Scientist: The target is a plasmid stabilization system protein from Pseudomonadota: MTRVRILEQAAEEAIEAAAWYECERPGLGAEFAQAIEAALDLLEEEIVPLTNLPGQAGREGAKRLVLSRFPYDIIVRQQPEELIVIAVAHHSRRPGYWRKRLRT

The starting binder is a nanobody: DVQLVESGGGLVQPGGSLRLSCAASGFTLSRYNTGWFRQAPGKEREFIGSILKYLGTAFYAVSEKGRFTISRDNSKNTLYLQMNSLRPEDTAVYYCAASSTVGSLGYETYWGQGTLVTVSS

Modelled complex:
Amino acid sequence: MTRVRILEQAAEEAIEAAAWYECERPGLGAEFAQAIEAALDLLEEEIVPLTNLPGQAGREGAKRLVLSRFPYDIIVRQQPEELIVIAVAHHSRRPGYWRKRLRT
Amino acid sequence: DVQLVESGGGLVQPGGSLRLSCAASGFTLSRYNTGWFRQAPGKEREFIGSILKYLGTAFYAVSEKGRFTISRDNSKNTLYLQMNSLRPEDTAVYYCAASSTVGSLGYETYWGQGTLVTVSS
């Protein structure tokens, strides 16, 4: 098992997305939040695939988990003792908009 | 020792409000999915809602929409349930719980002893 932590900026992105989905349909925001939490539990168990990102982001330890039901990626930074979720990124966002978060 | 202790239950009239507390000791609540359940006489235990482990926000069973609010005070290691517009069918023993999900290893759930809420005129 590895410890999983989430940056405030990434948590805000997940909460904003959940709020948007809740406006689309009552209960859908809760489903989104639960999907995020379940994915992070699986990351803590080390039983889901993480994709190394290409280029400098990958060299700085960035990895990606694709969320299967929603058009979002969970971007993590690999550390010696933990994974840090640095972004909950909608597929339509510019690739790597979160790159500055790799240095925190 | 790990312990969850509920308090704040009692008798309340229909339409009234009540705030339940769940004090945790021996572990940090914010490291767990934490939530509230209830069990009415002769019924199965029912999920009310929980605060999410990583995101820290609450989600609720669809049936409890709008009347109940879950919050957590990390400095006091305490979970709260604010109940408004209470009805006789809300009469139950209310339990707090803390749990984690573990893939192939199973999971741990800690339960409190429960606190009785009676809604009656």

Where do they meet?

Colleague: On a largely helical surface of the target. With each chain numbered sequentially, rather than by antibody convention, the binder's CDR2 residues L52, K53, Y54, L55 and F59 face the target's acidic E37, D41 and E44 and nonpolar residues including V4, A14, I36 and L40. All structures and binding effects here come from computational prediction, not laboratory measurement.

Scientist: What does L52S do in the first trial?

Colleague: Predicted affinity falls. Leucine rests against target A33 and E37, whereas the serine variant cannot be placed reliably. Serine is probably too small and polar to cover that patch. The starting design remains the incumbent, our best so far.

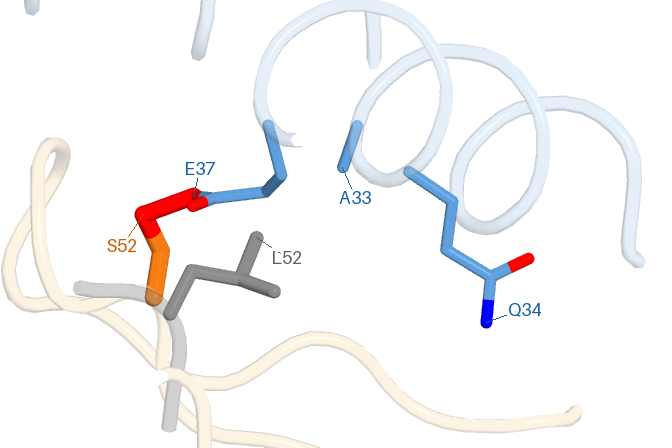
L52S near target A33, Q34 and E37, with the old side chain gray, the new one orange and target residues blue. Dashes in these pictures mark polar contacts in a single prediction; the discussion ignores those that don't recur across predictions.

Scientist: And T101N, in CDR3?

Colleague: It is predicted to make little difference. Threonine grazes target D41 and E45; asparagine settles against D41, and binder L55 picks up target I15. Those contacts bring no clear benefit, so T101 stays.

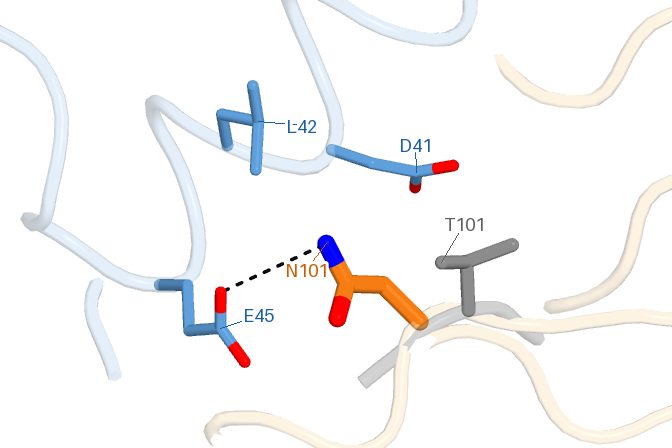
T101N beside target D41, L42 and E45.

Scientist: What about L55Y+F59Y?

Colleague: The pair is predicted to be harmful and is dropped. Binder L55 nestles among target A11, A14 and I36, while F59 lies on target A30. With both tyrosines, no dependable arrangement emerges. Crowding at 55 is plausible, but neither swap can be blamed separately.

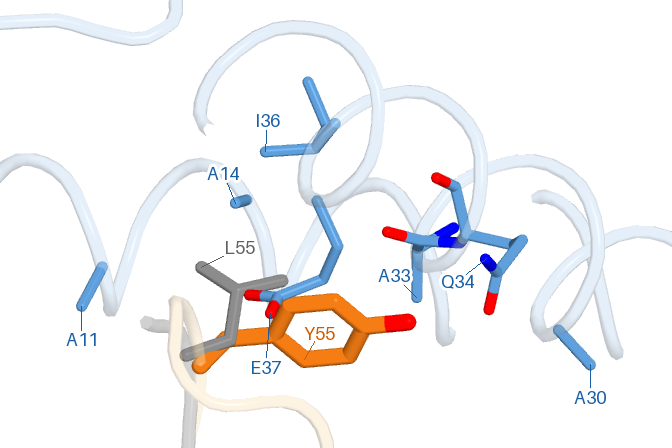
L55Y, with the variant overlaid on the earlier pose, near target A11, A14, I36 and E37.

Scientist: How does K53G fare?

Colleague: Predicted affinity falls steeply. Lysine forms salt bridges with target D41 and E44, and its backbone hydrogen-bonds to E37. Glycine removes the positive charge and loosens the backbone, either of which could explain why its complex is uncertain. K53 stays.

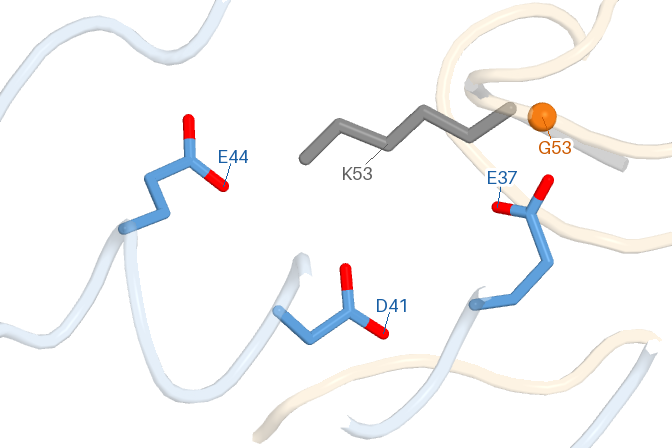
K53G with target E37, D41 and E44.

Scientist: Next door, what happens with Y54L?

Colleague: That swap is predicted to be very harmful. Tyrosine fits against target V4, E37, L40 and D41, and hydrogen-bonds to D41, E44 and the backbone of L40. Leucine yields no trustworthy placement and is rejected, suggesting that a smaller, branched hydrophobe cannot replace what tyrosine supplies.

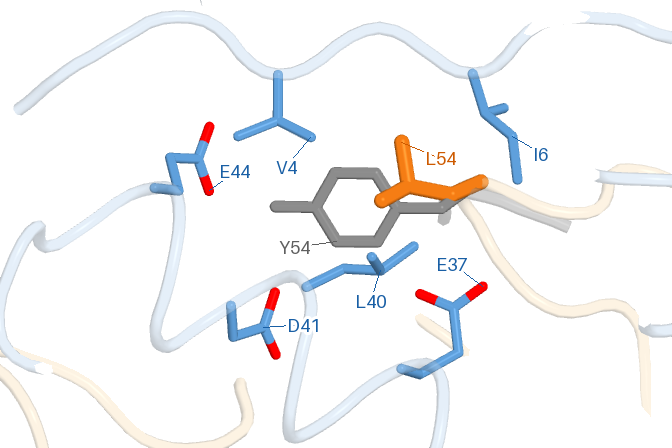
Y54L among target V4, I6, E37, L40, D41 and E44.

Scientist: And V102I?

Colleague: Predicted affinity holds about level. Valine has no consistent target contact, and the slightly larger isoleucine only brushes target D41, apparently too lightly to matter. The incumbent stands.

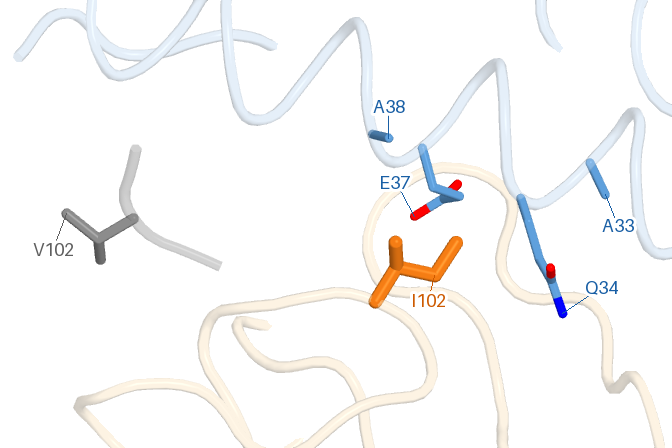
V102I, with the old binder overlaid on the new pose, near target A33, Q34, E37 and A38.

Scientist: What does Y54F do?

Colleague: It is predicted to be harmless, though it does not displace the incumbent. Phenylalanine loses the hydroxyl's hydrogen bonds but keeps the packing against target V4, E37, L40 and D41, plus its backbone bond to E37. Set beside leucine, this suggests the aromatic ring matters more than the hydroxyl.

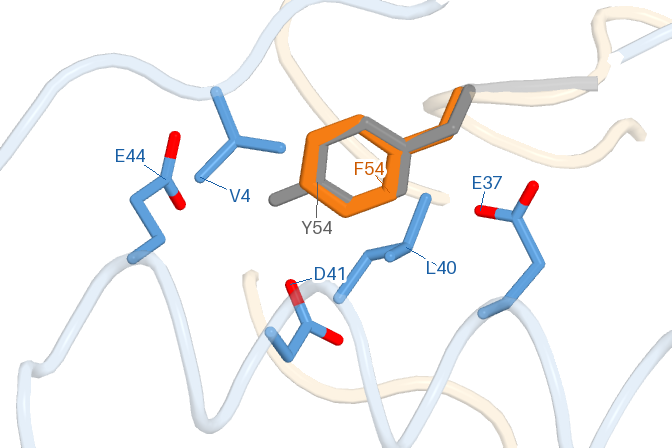
Y54F among target V4, E37, L40, D41 and E44.

Scientist: How about K53S?

Colleague: There is a large fall in predicted affinity, so lysine stays. Short, neutral serine cannot make the salt bridges to target D41 and E44, and the binder's position becomes unclear. Since serine lacks glycine's unusual flexibility, losing the long, charged side chain is the likelier explanation for both trials.

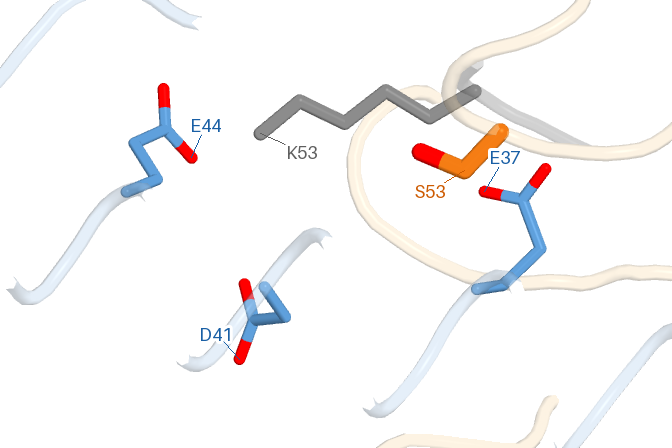
K53S with target E37, D41 and E44.

Scientist: And Y54W?

Colleague: Predicted affinity rises, making this the new incumbent. Tryptophan retains the packing with target V4, E37 and L40 and the backbone bond to E37. It also hydrogen-bonds to D41 and now lies against E44. Its broader ring system probably fills the site better while still offering a hydrogen-bond donor.

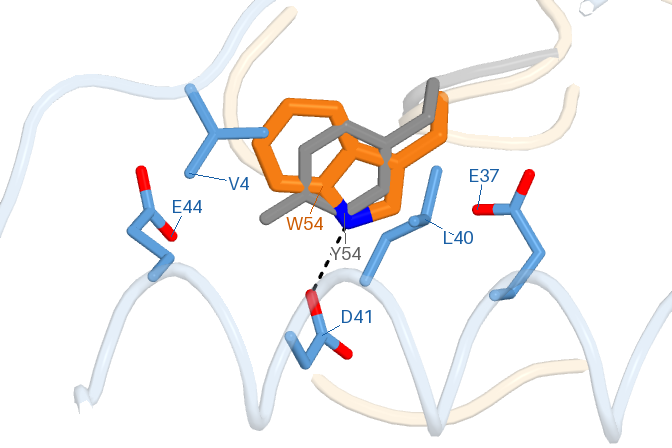
Y54W among target V4, E37, L40, D41 and E44.

Scientist: With W54 in place, what does F59N do?

Colleague: It is predicted to be roughly neutral and is not adopted. Phenylalanine leans on target A30, while asparagine just skims A30 and Q34. This ring seems to contribute little.

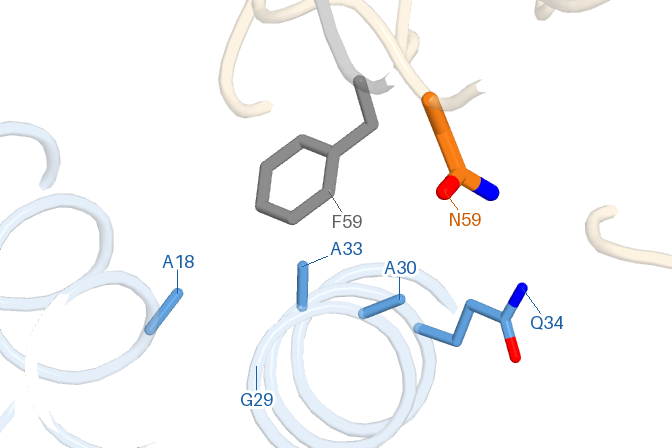
F59N near target A18, G29, A30, A33 and Q34.

Scientist: What comes of K53E+L55W?

Colleague: Predicted affinity falls sharply, and neither swap is kept. Glutamate puts a negative charge where lysine paired with target D41 and E44. Tryptophan adds bulk where leucine fits among target A11, A14, A33 and I36. Repulsion and crowding are both plausible, but there is no reliable complex to inspect, and the trial cannot separate them.

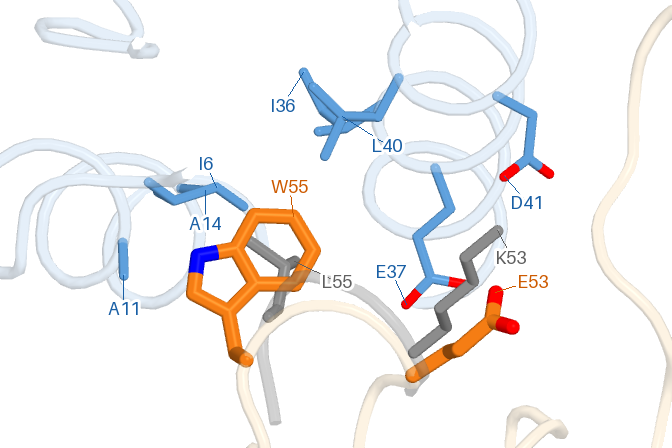
K53E+L55W with target A11, A14, I36, E37, L40 and D41.

Scientist: And L55R alone?

Colleague: It is predicted to be strongly harmful, so L55 stays. The arginine variant finds no convincing fit. The target alanines and I36 surrounding leucine form a nonpolar patch, which probably accommodates a long, charged side chain poorly.

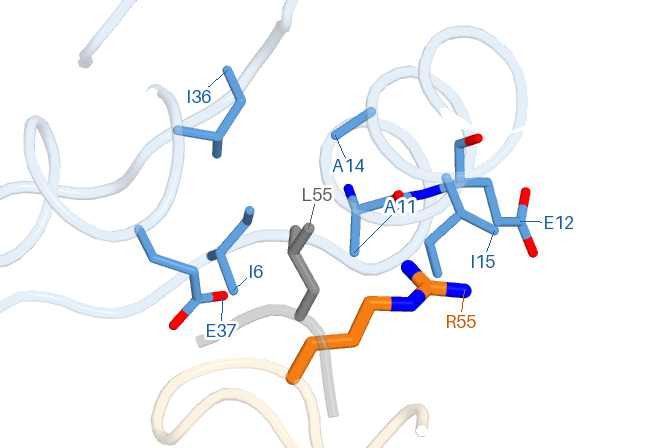
L55R, with the variant overlaid on the earlier pose, near target A11, A14, I15, I36 and E37.

Scientist: What about F59L+T101R?

Colleague: Together they are predicted to be helpful, and both enter the incumbent. Leucine preserves the contact with target A30. Arginine forms a salt bridge with target E45, where threonine has no stable partner. That bridge is a tempting explanation, but neither swap is tested alone.

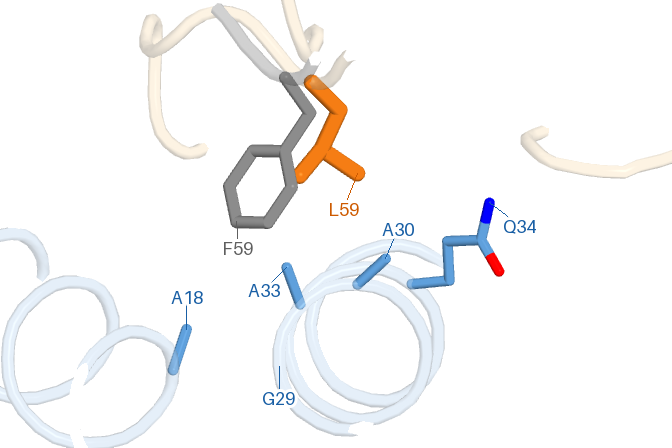
F59L near target A18, G29, A30, A33 and Q34.

Scientist: Then what does R101L do?

Colleague: Predicted affinity rises, and L101 is carried forward. The salt bridge gives way to packing against target D41, L42 and E45. Binder Y107 gains a hydrogen bond to D41, while binder V102 loses contact with target Q34 and E37. Even acidic side chains have nonpolar stems, and covering those along with L42 may be worth more than the charge pair.

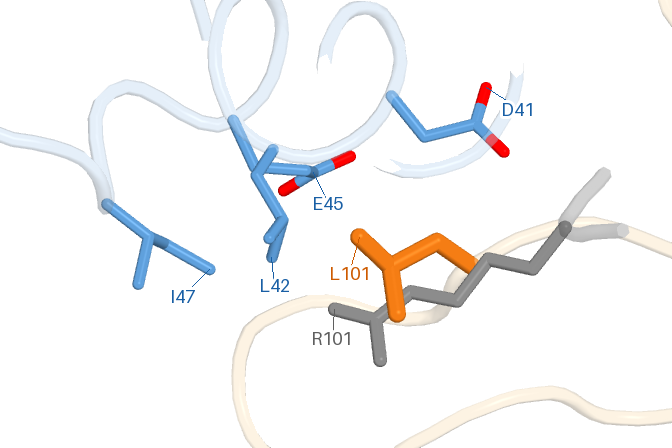
R101L beside target D41, L42, E45 and I47.

Scientist: How does G103Y turn out?

Colleague: It is predicted to be harmful, so glycine stays. Glycine scarcely reaches target E45 and I47, whereas tyrosine presses against both, so the contacts do not explain the loss. The loop may need glycine's backbone freedom.

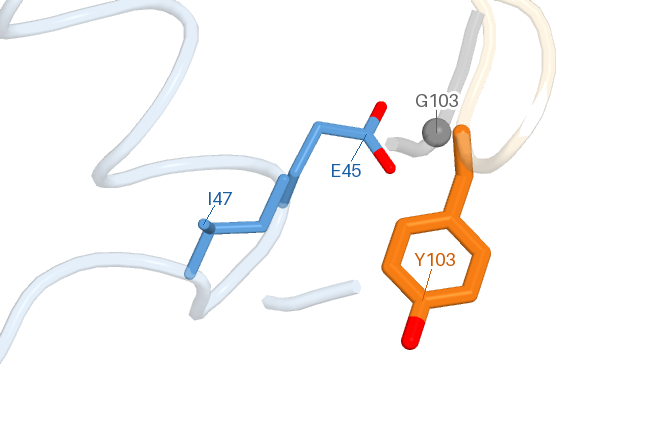
G103Y beside target E45 and I47.

Scientist: And L52Y?

Colleague: Predicted affinity falls, leaving the incumbent unchanged. Leucine here contacts target E37, and tyrosine adds A33. Elsewhere, binder L55 gains target I15, and binder L59 trades target Q34 for A18 and G29. Binder V62 loses target P26, and binder L101 loses target E45. The larger ring may shift the whole interface unfavorably.

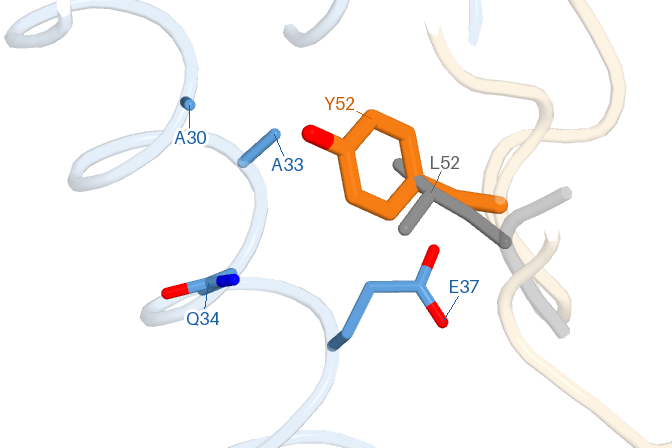
L52Y near target A30, A33, Q34 and E37.

Scientist: Which design comes out best overall?

Colleague: The one carrying Y54W+F59L+T101L, with a confidently modelled interface and predicted affinity far above the start: DVQLVESGGGLVQPGGSLRLSCAASGFTLSRYNTGWFRQAPGKEREFIGSILKWLGTALYAVSEKGRFTISRDNSKNTLYLQMNSLRPEDTAVYYCAASSLVGSLGYETYWGQGTLVTVSS

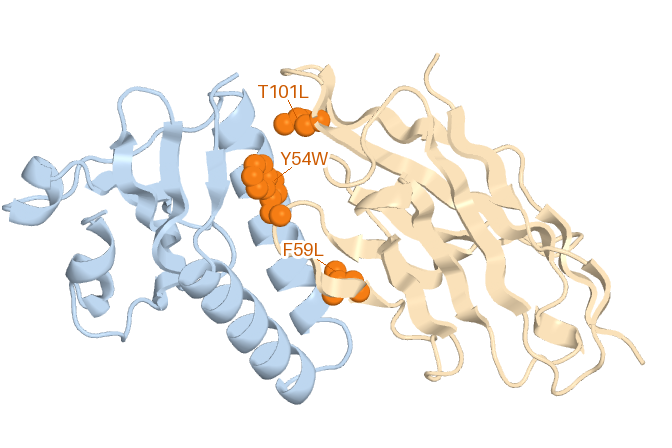
The final complex, with the target pale blue, the binder pale orange and side chains that differ from the start as orange spheres.

Scientist: So what does this target want from a binder?

Colleague: The predictions favor a CDR2 core at positions 53 to 55, its backbone hydrogen-bonded to target E37. Position 53 suits lysine, reaching target D41 and E44. Position 54 suits an aromatic ring against target V4 and L40, with tryptophan the best of those tried. Position 55 suits leucine, on the target's alanine-rich patch by I36.

Around that core, they favor leucine at 52 and, in CDR3, leucine at 101 against target D41, L42 and E45. Binder positions 59 and 102 appear more tolerant. They argue against shortening and neutralizing K53, removing the ring at 54, putting arginine at 55, making 52 small and polar or bulky, and replacing G103 with a large ring.